# Fitting a minibinder to a tryptophan loop and its neighboring helices

A tryptophan sits in a loop at one edge of this binding site, next to two helices, with strands farther along the surface. The target is a phosphomevalonate dehydratase small subunit-like domain-containing protein from Burkholderiales, and the sequence may cover just one domain. All structures and outcomes here come from computational prediction, not from an assay.

Target sequence: MTGQTQGKAVIARERISFWGGFDPQTGRIVDPYSSLRGRDISDCVLILLSSKGSSGTSGMLSLATRAGHAPAAMIQVEMDPVTVMGCLVNNIPLLQASGFDPFEQIQDGDLVRIDGENGTITLTPGQA

Starting minibinder: EKIFNVNPHGNKKGFTAKQLKKALKEVEEKMGELEPESEVQEEAMRKAREDIKEFKKIIKEVEKEEELDALLN

The two are predicted to dock like this:
Amino acid sequence: MTGQTQGKAVIARERISFWGGFDPQTGRIVDPYSSLRGRDISDCVLILLSSKGSSGTSGMLSLATRAGHAPAAMIQVEMDPVTVMGCLVNNIPLLQASGFDPFEQIQDGDLVRIDGENGTITLTPGQA
Amino acid sequence: EKIFNVNPHGNKKGFTAKQLKKALKEVEEKMGELEPESEVQEEAMRKAREDIKEFKKIIKEVEKEEELDALLN
Repeated sequence: MTGQTQGKAVIARERISFWGGFDPQTGRIVDPYSSLRGRDISDCVLILLSSKGSSGTSGMLSLATRAGHAPAAMIQVEMDPVTVMGCLVNNIPLLQASGFDPFEQIQDGDLVRIDGENGTITLTPGQA
Repeated sequence: EKIFNVNPHGNKKGFTAKQLKKALKEVEEKMGELEPESEVQEEAMRKAREDIKEFKKIIKEVEKEEELDALLN
């Protein structure tokens, strides 16, 4: 319902196209130029620079939510309005990384626990 | 290693109504740039229009929460 959200970190030091680079029916990144190509982001904590800003981003996130393939949460370095809308309407926790570099502090596969009420995250290193 | 997006007495989503209204304006301005090329993209576009309506409701809820907080503080 509410409370804590958690998931394995999926790291993209890049902007992600949800409009053309993401398949909401499988949860996979399909952009052939993305470092995440083929990666399933369902139920992950997705760490990214931002979306690429397409206004279709919220619709793609909404389709993924209905299919059970949305990320559990998103952490952006740069907030973009289409991701803000898509996360809010689908109850996906969205945080902006501030005061640290998430790409240096969070490793792929780390368990990320998010306390949205306190505005904190807790990292447990991944086992591999 | 922690991220602080502090809004302990604000809305549940950590954004002010002002921030959300700015986001809404930018989203509505960008809607005309979409060129769907697949049935999935067409469906996502229809969902985005529905999402805008829901987003407007969320903004009004945040405004009400801000008015209540202002009254109590």

The binder has a short N-terminal strand and two helices. Its first helix lies against target P81, V82 and M85, the following loop touches target W19, and its second helix runs from target P24, across G59 and M60, to L88 and V89. Each trial mutates the working design, meaning the best design so far, and is compared with it.

## The second helix and its surroundings

Trial 1 makes A44M in the second helix. Predicted binding is far worse than that of the working design. The alanine rests against target G59 and M60, whereas the methionine variant cannot be placed reliably on the target. Glycine lets a neighboring helix approach closely, so there is probably room here for a methyl group and little more.

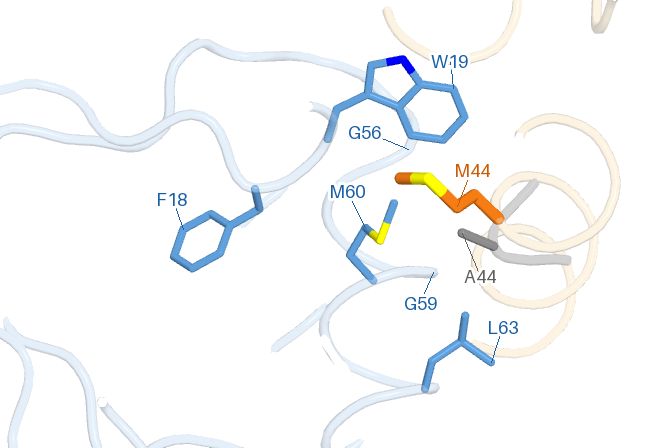
A44M laid onto the earlier pose near target W19, G59 and M60, with the old side chain gray, the new one orange and target residues blue. The close-ups each come from a single predicted structure, whose polar contacts are dashed; the description keeps to bonds found in a majority of the models.

Trial 2 combines A23G in the first helix with E43N and A44L. In terms of predicted binding, this is a large step backward. Binder G23 only grazes target P81, and N43 gives up target L63. The new leucine reaches target W19, but binder L34 and P36 lose that ring and V40 loses target P24. Bulk at position 44 may prop this end of the interface open, though the other mutations could contribute.

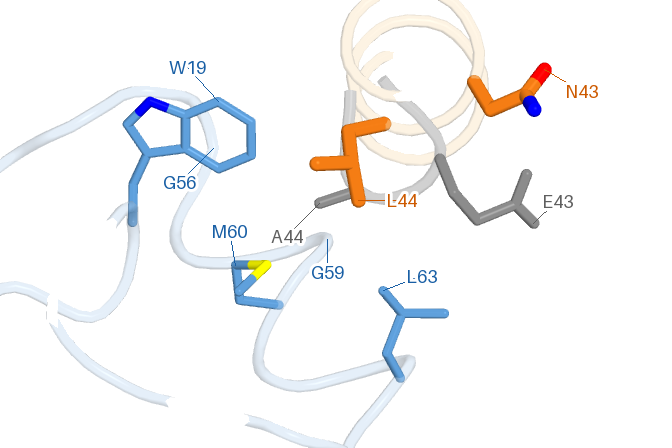
A44L and E43N beside target W19, G59, M60 and L63.

Trial 3 introduces F4E in the strand, A23I and V40F. Modelled binding is steady, and the working design stays. Binder E4 meets target T120, I23 adds target V84, and F40 adds target Q25 and L63. Meanwhile, contacts disappear elsewhere, including the hydrogen bond from binder Q41 to the target W19 backbone, so gains and losses may cancel.

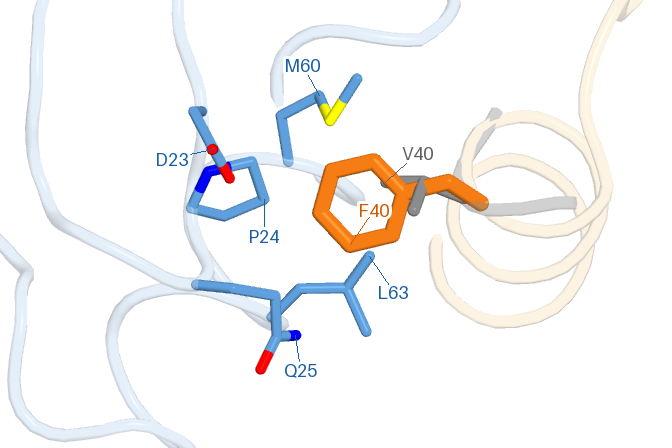
V40F beside target P24, Q25, M60 and L63.

Trial 4 pairs V40H with F55Y, toward opposite ends of the second helix. With both present, the binder's hold is expected to loosen. Binder H40 trades target M60 for Q25, while Y55 keeps target M85 and trades L88 for V89. Each mutation brings a polar group to a hydrophobic contact, and either could be the cost.

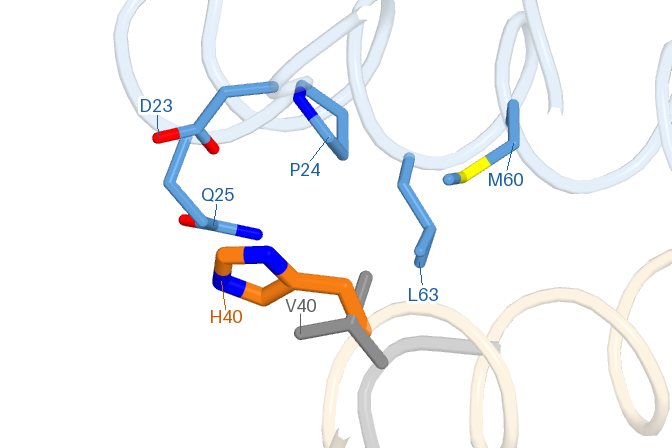
V40H near target P24, Q25 and M60.

Trial 5 makes Q41W and F55S, and the computed call is greatly weakened binding. The glutamine hydrogen-bonds to the target W19 backbone, and the phenylalanine covers target M85 and L88. The variant has no dependable bound arrangement, so the two changes cannot be weighed separately.

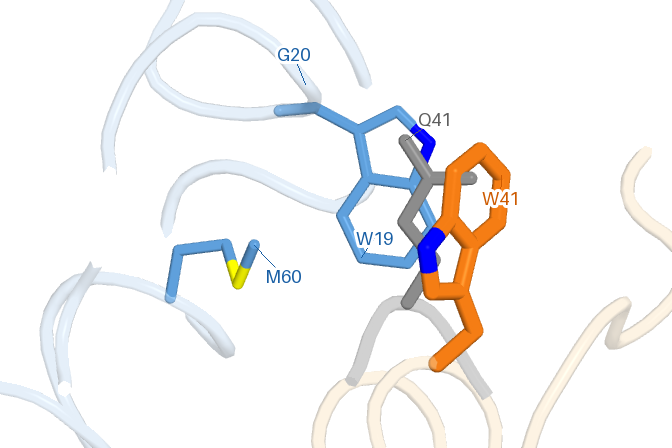
Q41W with target W19, G20 and M60.

Trial 6 combines F15N, A44L and M45F. Predicted binding is much poorer than that of the working design, and the binder's placement is uncertain. Binder F15, in the loop before the first helix, normally lies against target M79, V84 and L88, while M45 only brushes target W19. Losing that phenyl ring and crowding position 44 are both plausible causes.

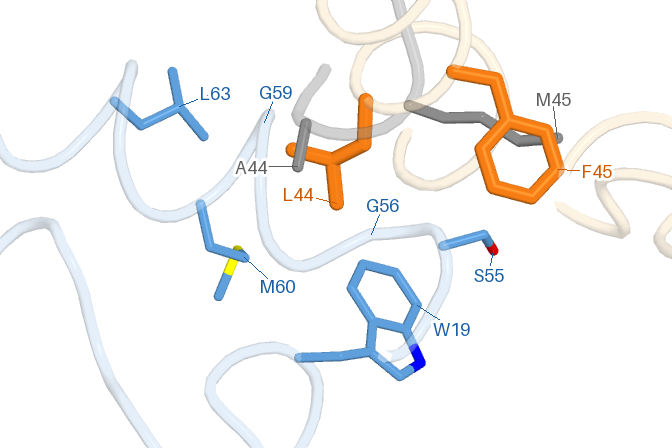
A44L and M45F with target W19, G59 and M60.

Trial 7 makes I58L, late in the second helix. For predicted binding, it is neither a gain nor a loss, and it is not kept. Leucine retains target L88 but releases V89, which binder F55 picks up. This patch seems to accept either aliphatic shape.

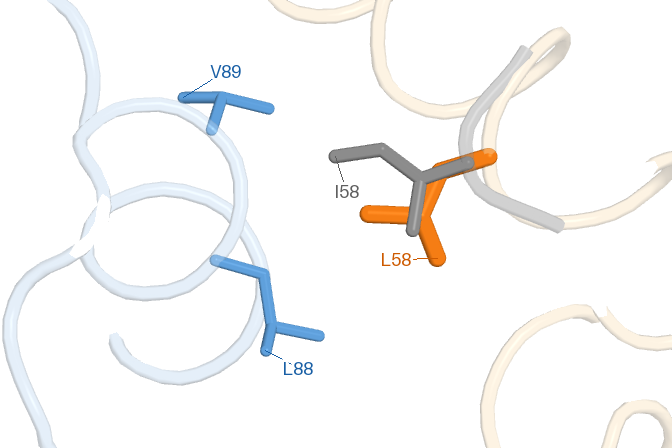
I58L beside target L88 and V89.

## The strand and the loop between the helices

Trial 8 brings together F4L, V40H and F55N. Modelled binding is lower. Where binder F4 hardly meets the target, L4 lies against target F100, I121 and L123 and pairs with the I121 backbone. Binder H40 keeps valine's partners. However, N55 loses target L88, and binder I52 and I58 lose target M85 and V89, respectively. A small polar residue at position 55 may undo more packing than the strand adds.

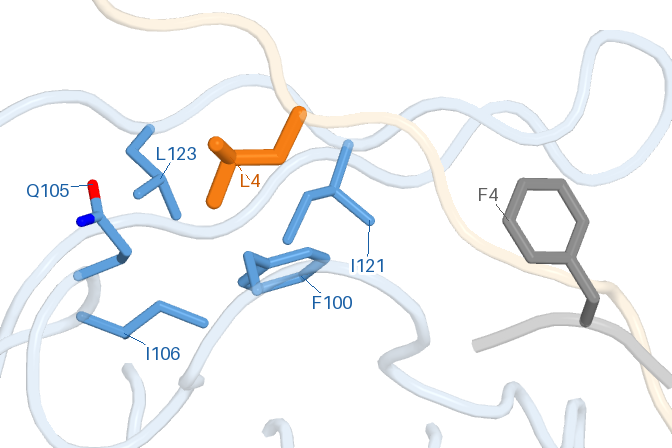
F4L near target F100, I121 and L123, with the old binder laid onto the new pose.

Trial 9 changes the loop between the helices with L34M and E35L. The binder's grip is expected to hold, and neither mutation is carried forward. Methionine preserves leucine's contacts with target W19 and S55, though not G56, so it appears a fair hydrophobic substitute. Binder position 35 only skims target W19 with either side chain.

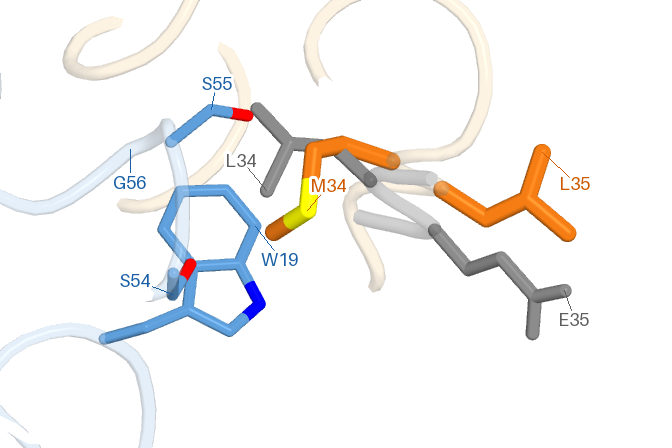
L34M and E35L near target W19, S55 and G56.

## Across the target's helices

Trial 10 makes Q41F and F55W, and the prediction is sharply weakened binding. Binder F41 lies against target W19 and M60 but cannot make glutamine's hydrogen bond. Binder W55 swaps target L88 for V82, while V27 loses target M85, P36 loses target W19 and V40 loses target M60. The larger rings probably disturb their neighbors, though neither is tested alone.

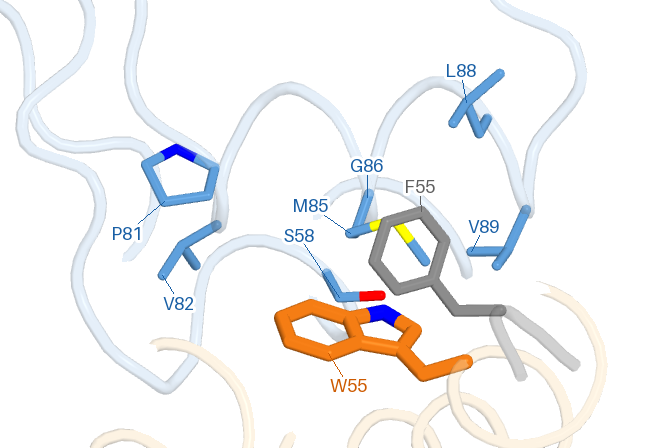
F55W among target V82, M85, L88 and V89.

Trial 11 makes A48T, midway along the second helix. Predicted binding is better than that of the working design, and the mutation is kept. Alanine only lightly touches target S55, S58, G59 and M85, whereas threonine hydrogen-bonds to the target G59 backbone. Its hydroxyl likely benefits from the access that glycine allows. Binder E1 also gains target T122, but that contact appears in variants that do not improve.

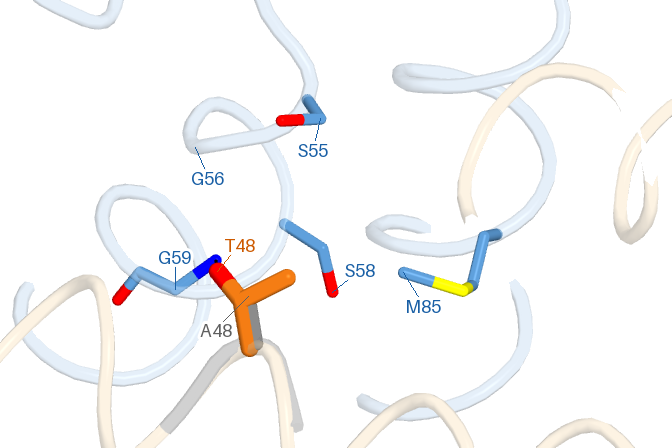
A48T beside target S55, S58, G59 and M85.

Trial 12 combines N5V, P36L and A44Q. In terms of modelled binding, this is a major setback. Beforehand, binder N5 scarcely reaches the target, P36 rests on target W19, and A44 fits against target G59 and M60. No trustworthy complex emerges afterward. Crowding at position 44 would agree with trial 1, but replacing the loop's rigid proline may also matter.

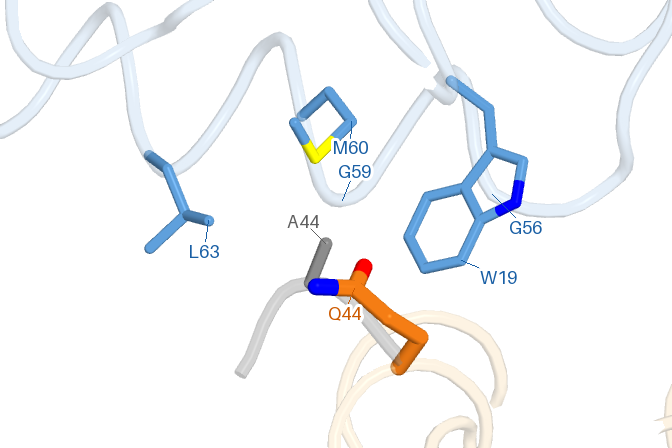
A44Q with target W19, G59 and M60.

## The N-terminal segment and the helical face

Trial 13 makes E1S at the N terminus, H9W in the loop after the strand, and K47Q in the second helix. Predicted binding is higher, and all three join the working design. Binder S1 largely lets go of target T122, while W9 reaches target L94, where histidine only grazed Q96. Binder Q47 keeps target G59 and S62 and hydrogen-bonds to R66. A neutral amide plausibly suits that arginine better than a positive lysine does, but the credit belongs to the set.

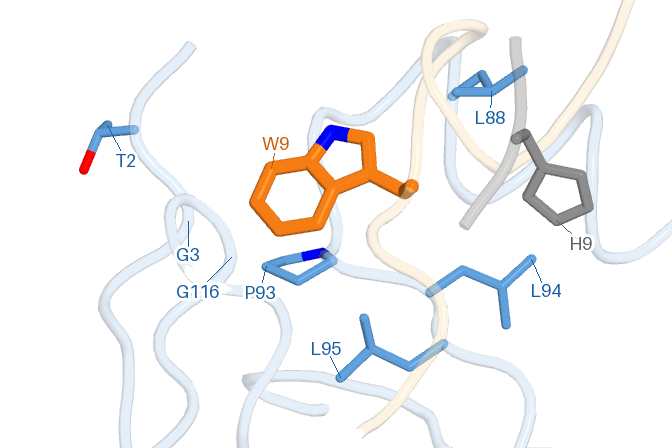
H9W near target P93, L94 and L95, with the old binder laid onto the new pose.

Trial 14 pairs A44R with I58V. With these in place, the binder's hold is expected to loosen greatly. The arginine hydrogen-bonds to the target W19 backbone, yet binder L34 and P36 lose that tryptophan and V40 loses target P24, just as in trial 2. The shorter binder V58 also loses target L88 and V89, so both ends of the helix probably suffer.

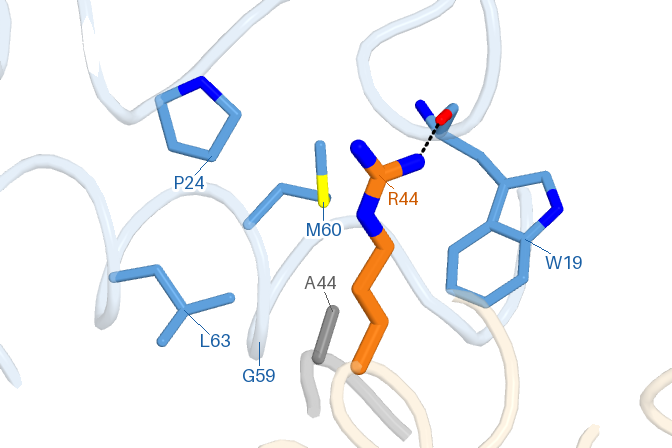
A44R near target W19, P24, G59 and M60.

Trial 15 makes F4L, M31S and T48L. The computed call is essentially unchanged binding, and the working design stays. By now binder F4 lies against target F100, Q105, I121 and L123, and leucine keeps all but Q105. Binder position 31 hardly touches target S55 either way. Binder L48 cannot hydrogen-bond to the target G59 backbone through its side chain, but binder D51 takes up such a bond and may compensate. Threonine is therefore dispensable in this combination.

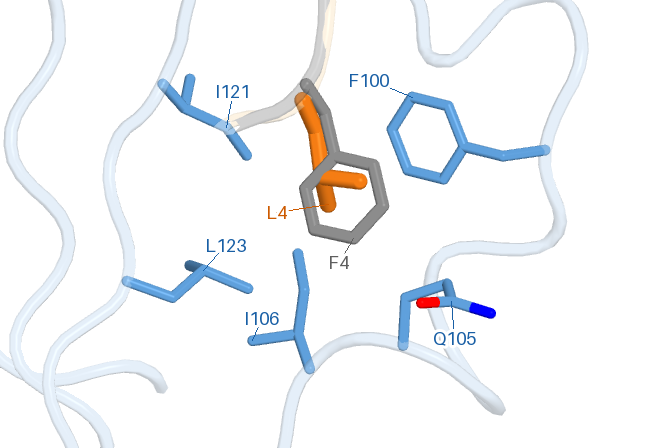
F4L among target F100, Q105, I121 and L123.

Trial 16 pairs F4M with A44P. Predicted binding is worse than that of the working design. Methionine preserves the backbone pairing with target I121 and much of the nearby packing. Proline trades target G59 for L63, and binder L34, P36 and V40 lose the same contacts as in trial 14. Because proline tends to distort helices, it is the likelier cause.

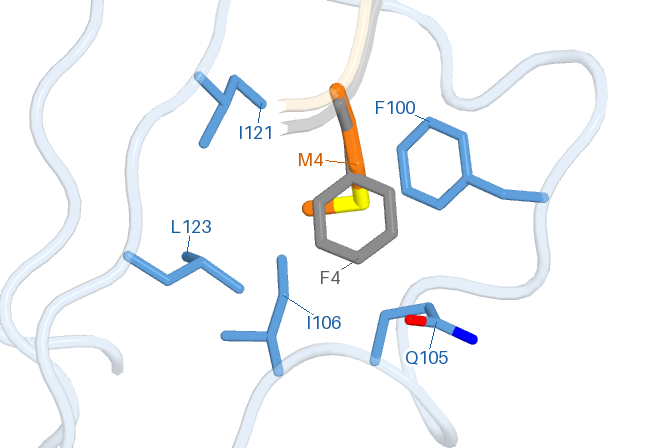
F4M among target F100, Q105, I106, I121 and L123.

Trial 17 combines I3L, N7H and E43W. In terms of predicted binding, the set breaks even, and it is left behind. Binder L3 keeps target T120, while H7 and G10 gain backbone hydrogen bonds to target Q96 and L94, respectively. Binder W43 loses most of glutamate's contact with target L63, which may offset the extended pairing.

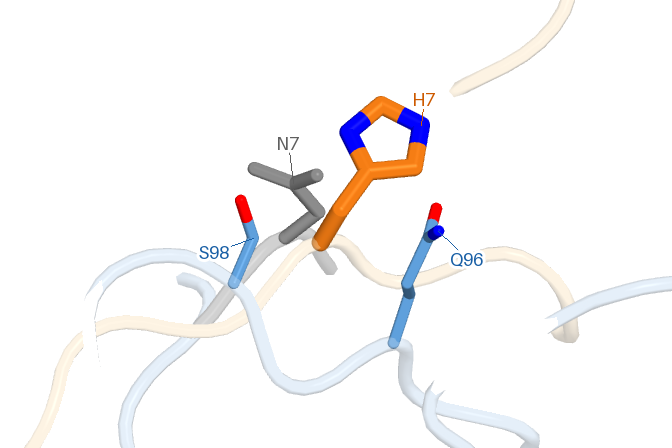
N7H beside target Q96 and S98.

Trial 18 makes W9S and, in the first helix, E26V. Modelled binding is higher, and both are kept. Binder S9 gives up the contact with target L94, while V26 rests on target P81 as glutamate did. Valine may better suit proline's nonpolar ring, but the contacts do not explain the gain, and neither mutation is isolated.

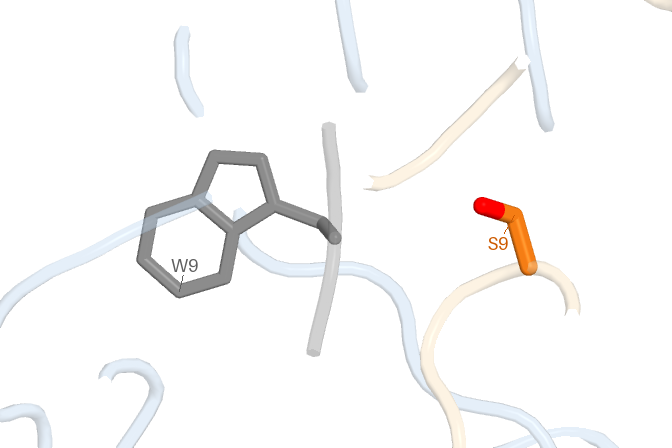
W9S with the old binder laid onto the new pose and no target residue close enough to draw.

## The whole interface

The best design overall is the product of trial 18. Relative to the start it carries E1S, H9S, E26V, K47Q and A48T. Its predicted binding is far better, and its interface is modelled with confidence.

Final sequence: SKIFNVNPSGNKKGFTAKQLKKALKVVEEKMGELEPESEVQEEAMRQTREDIKEFKKIIKEVEKEEELDALLN

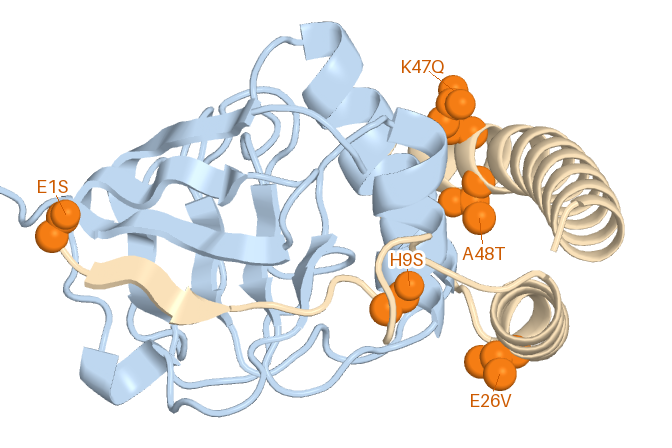
The final complex, with the target pale blue, the binder pale orange and side chains that differ from the start as orange spheres.

The predictions favor a binder that lies close over target G59 and M60 while staying on W19. That means alanine at binder position 44, nonpolar residues at 34 and 36 against the tryptophan, and Q41 to hydrogen-bond with its backbone. Along the middle of the second helix they favor polar side chains: binder T48 for the target G59 backbone, D51 for target S58 and S62, and Q47 and E43 for a hydrogen bond and a salt bridge with target R66.

Over the target surface from M79 to V89, the favored design is mostly hydrophobic, using binder F15, L20, A23, V26, V27, I52, F55 and I58, with leucine also acceptable at 58. Its N-terminal segment pairs backbone to backbone with target L123, I121, G119 and Q96, and sets the nonpolar binder F4 and V6 against target F100.

The clearest thing to avoid is a larger side chain at binder position 44: every replacement tried there, proline included, accompanies weaker predicted binding, and methionine causes it alone. Aromatic replacements for binder Q41, histidine at 40 and every tested substitute for F55 also appear only in poorer designs, although always alongside other mutations.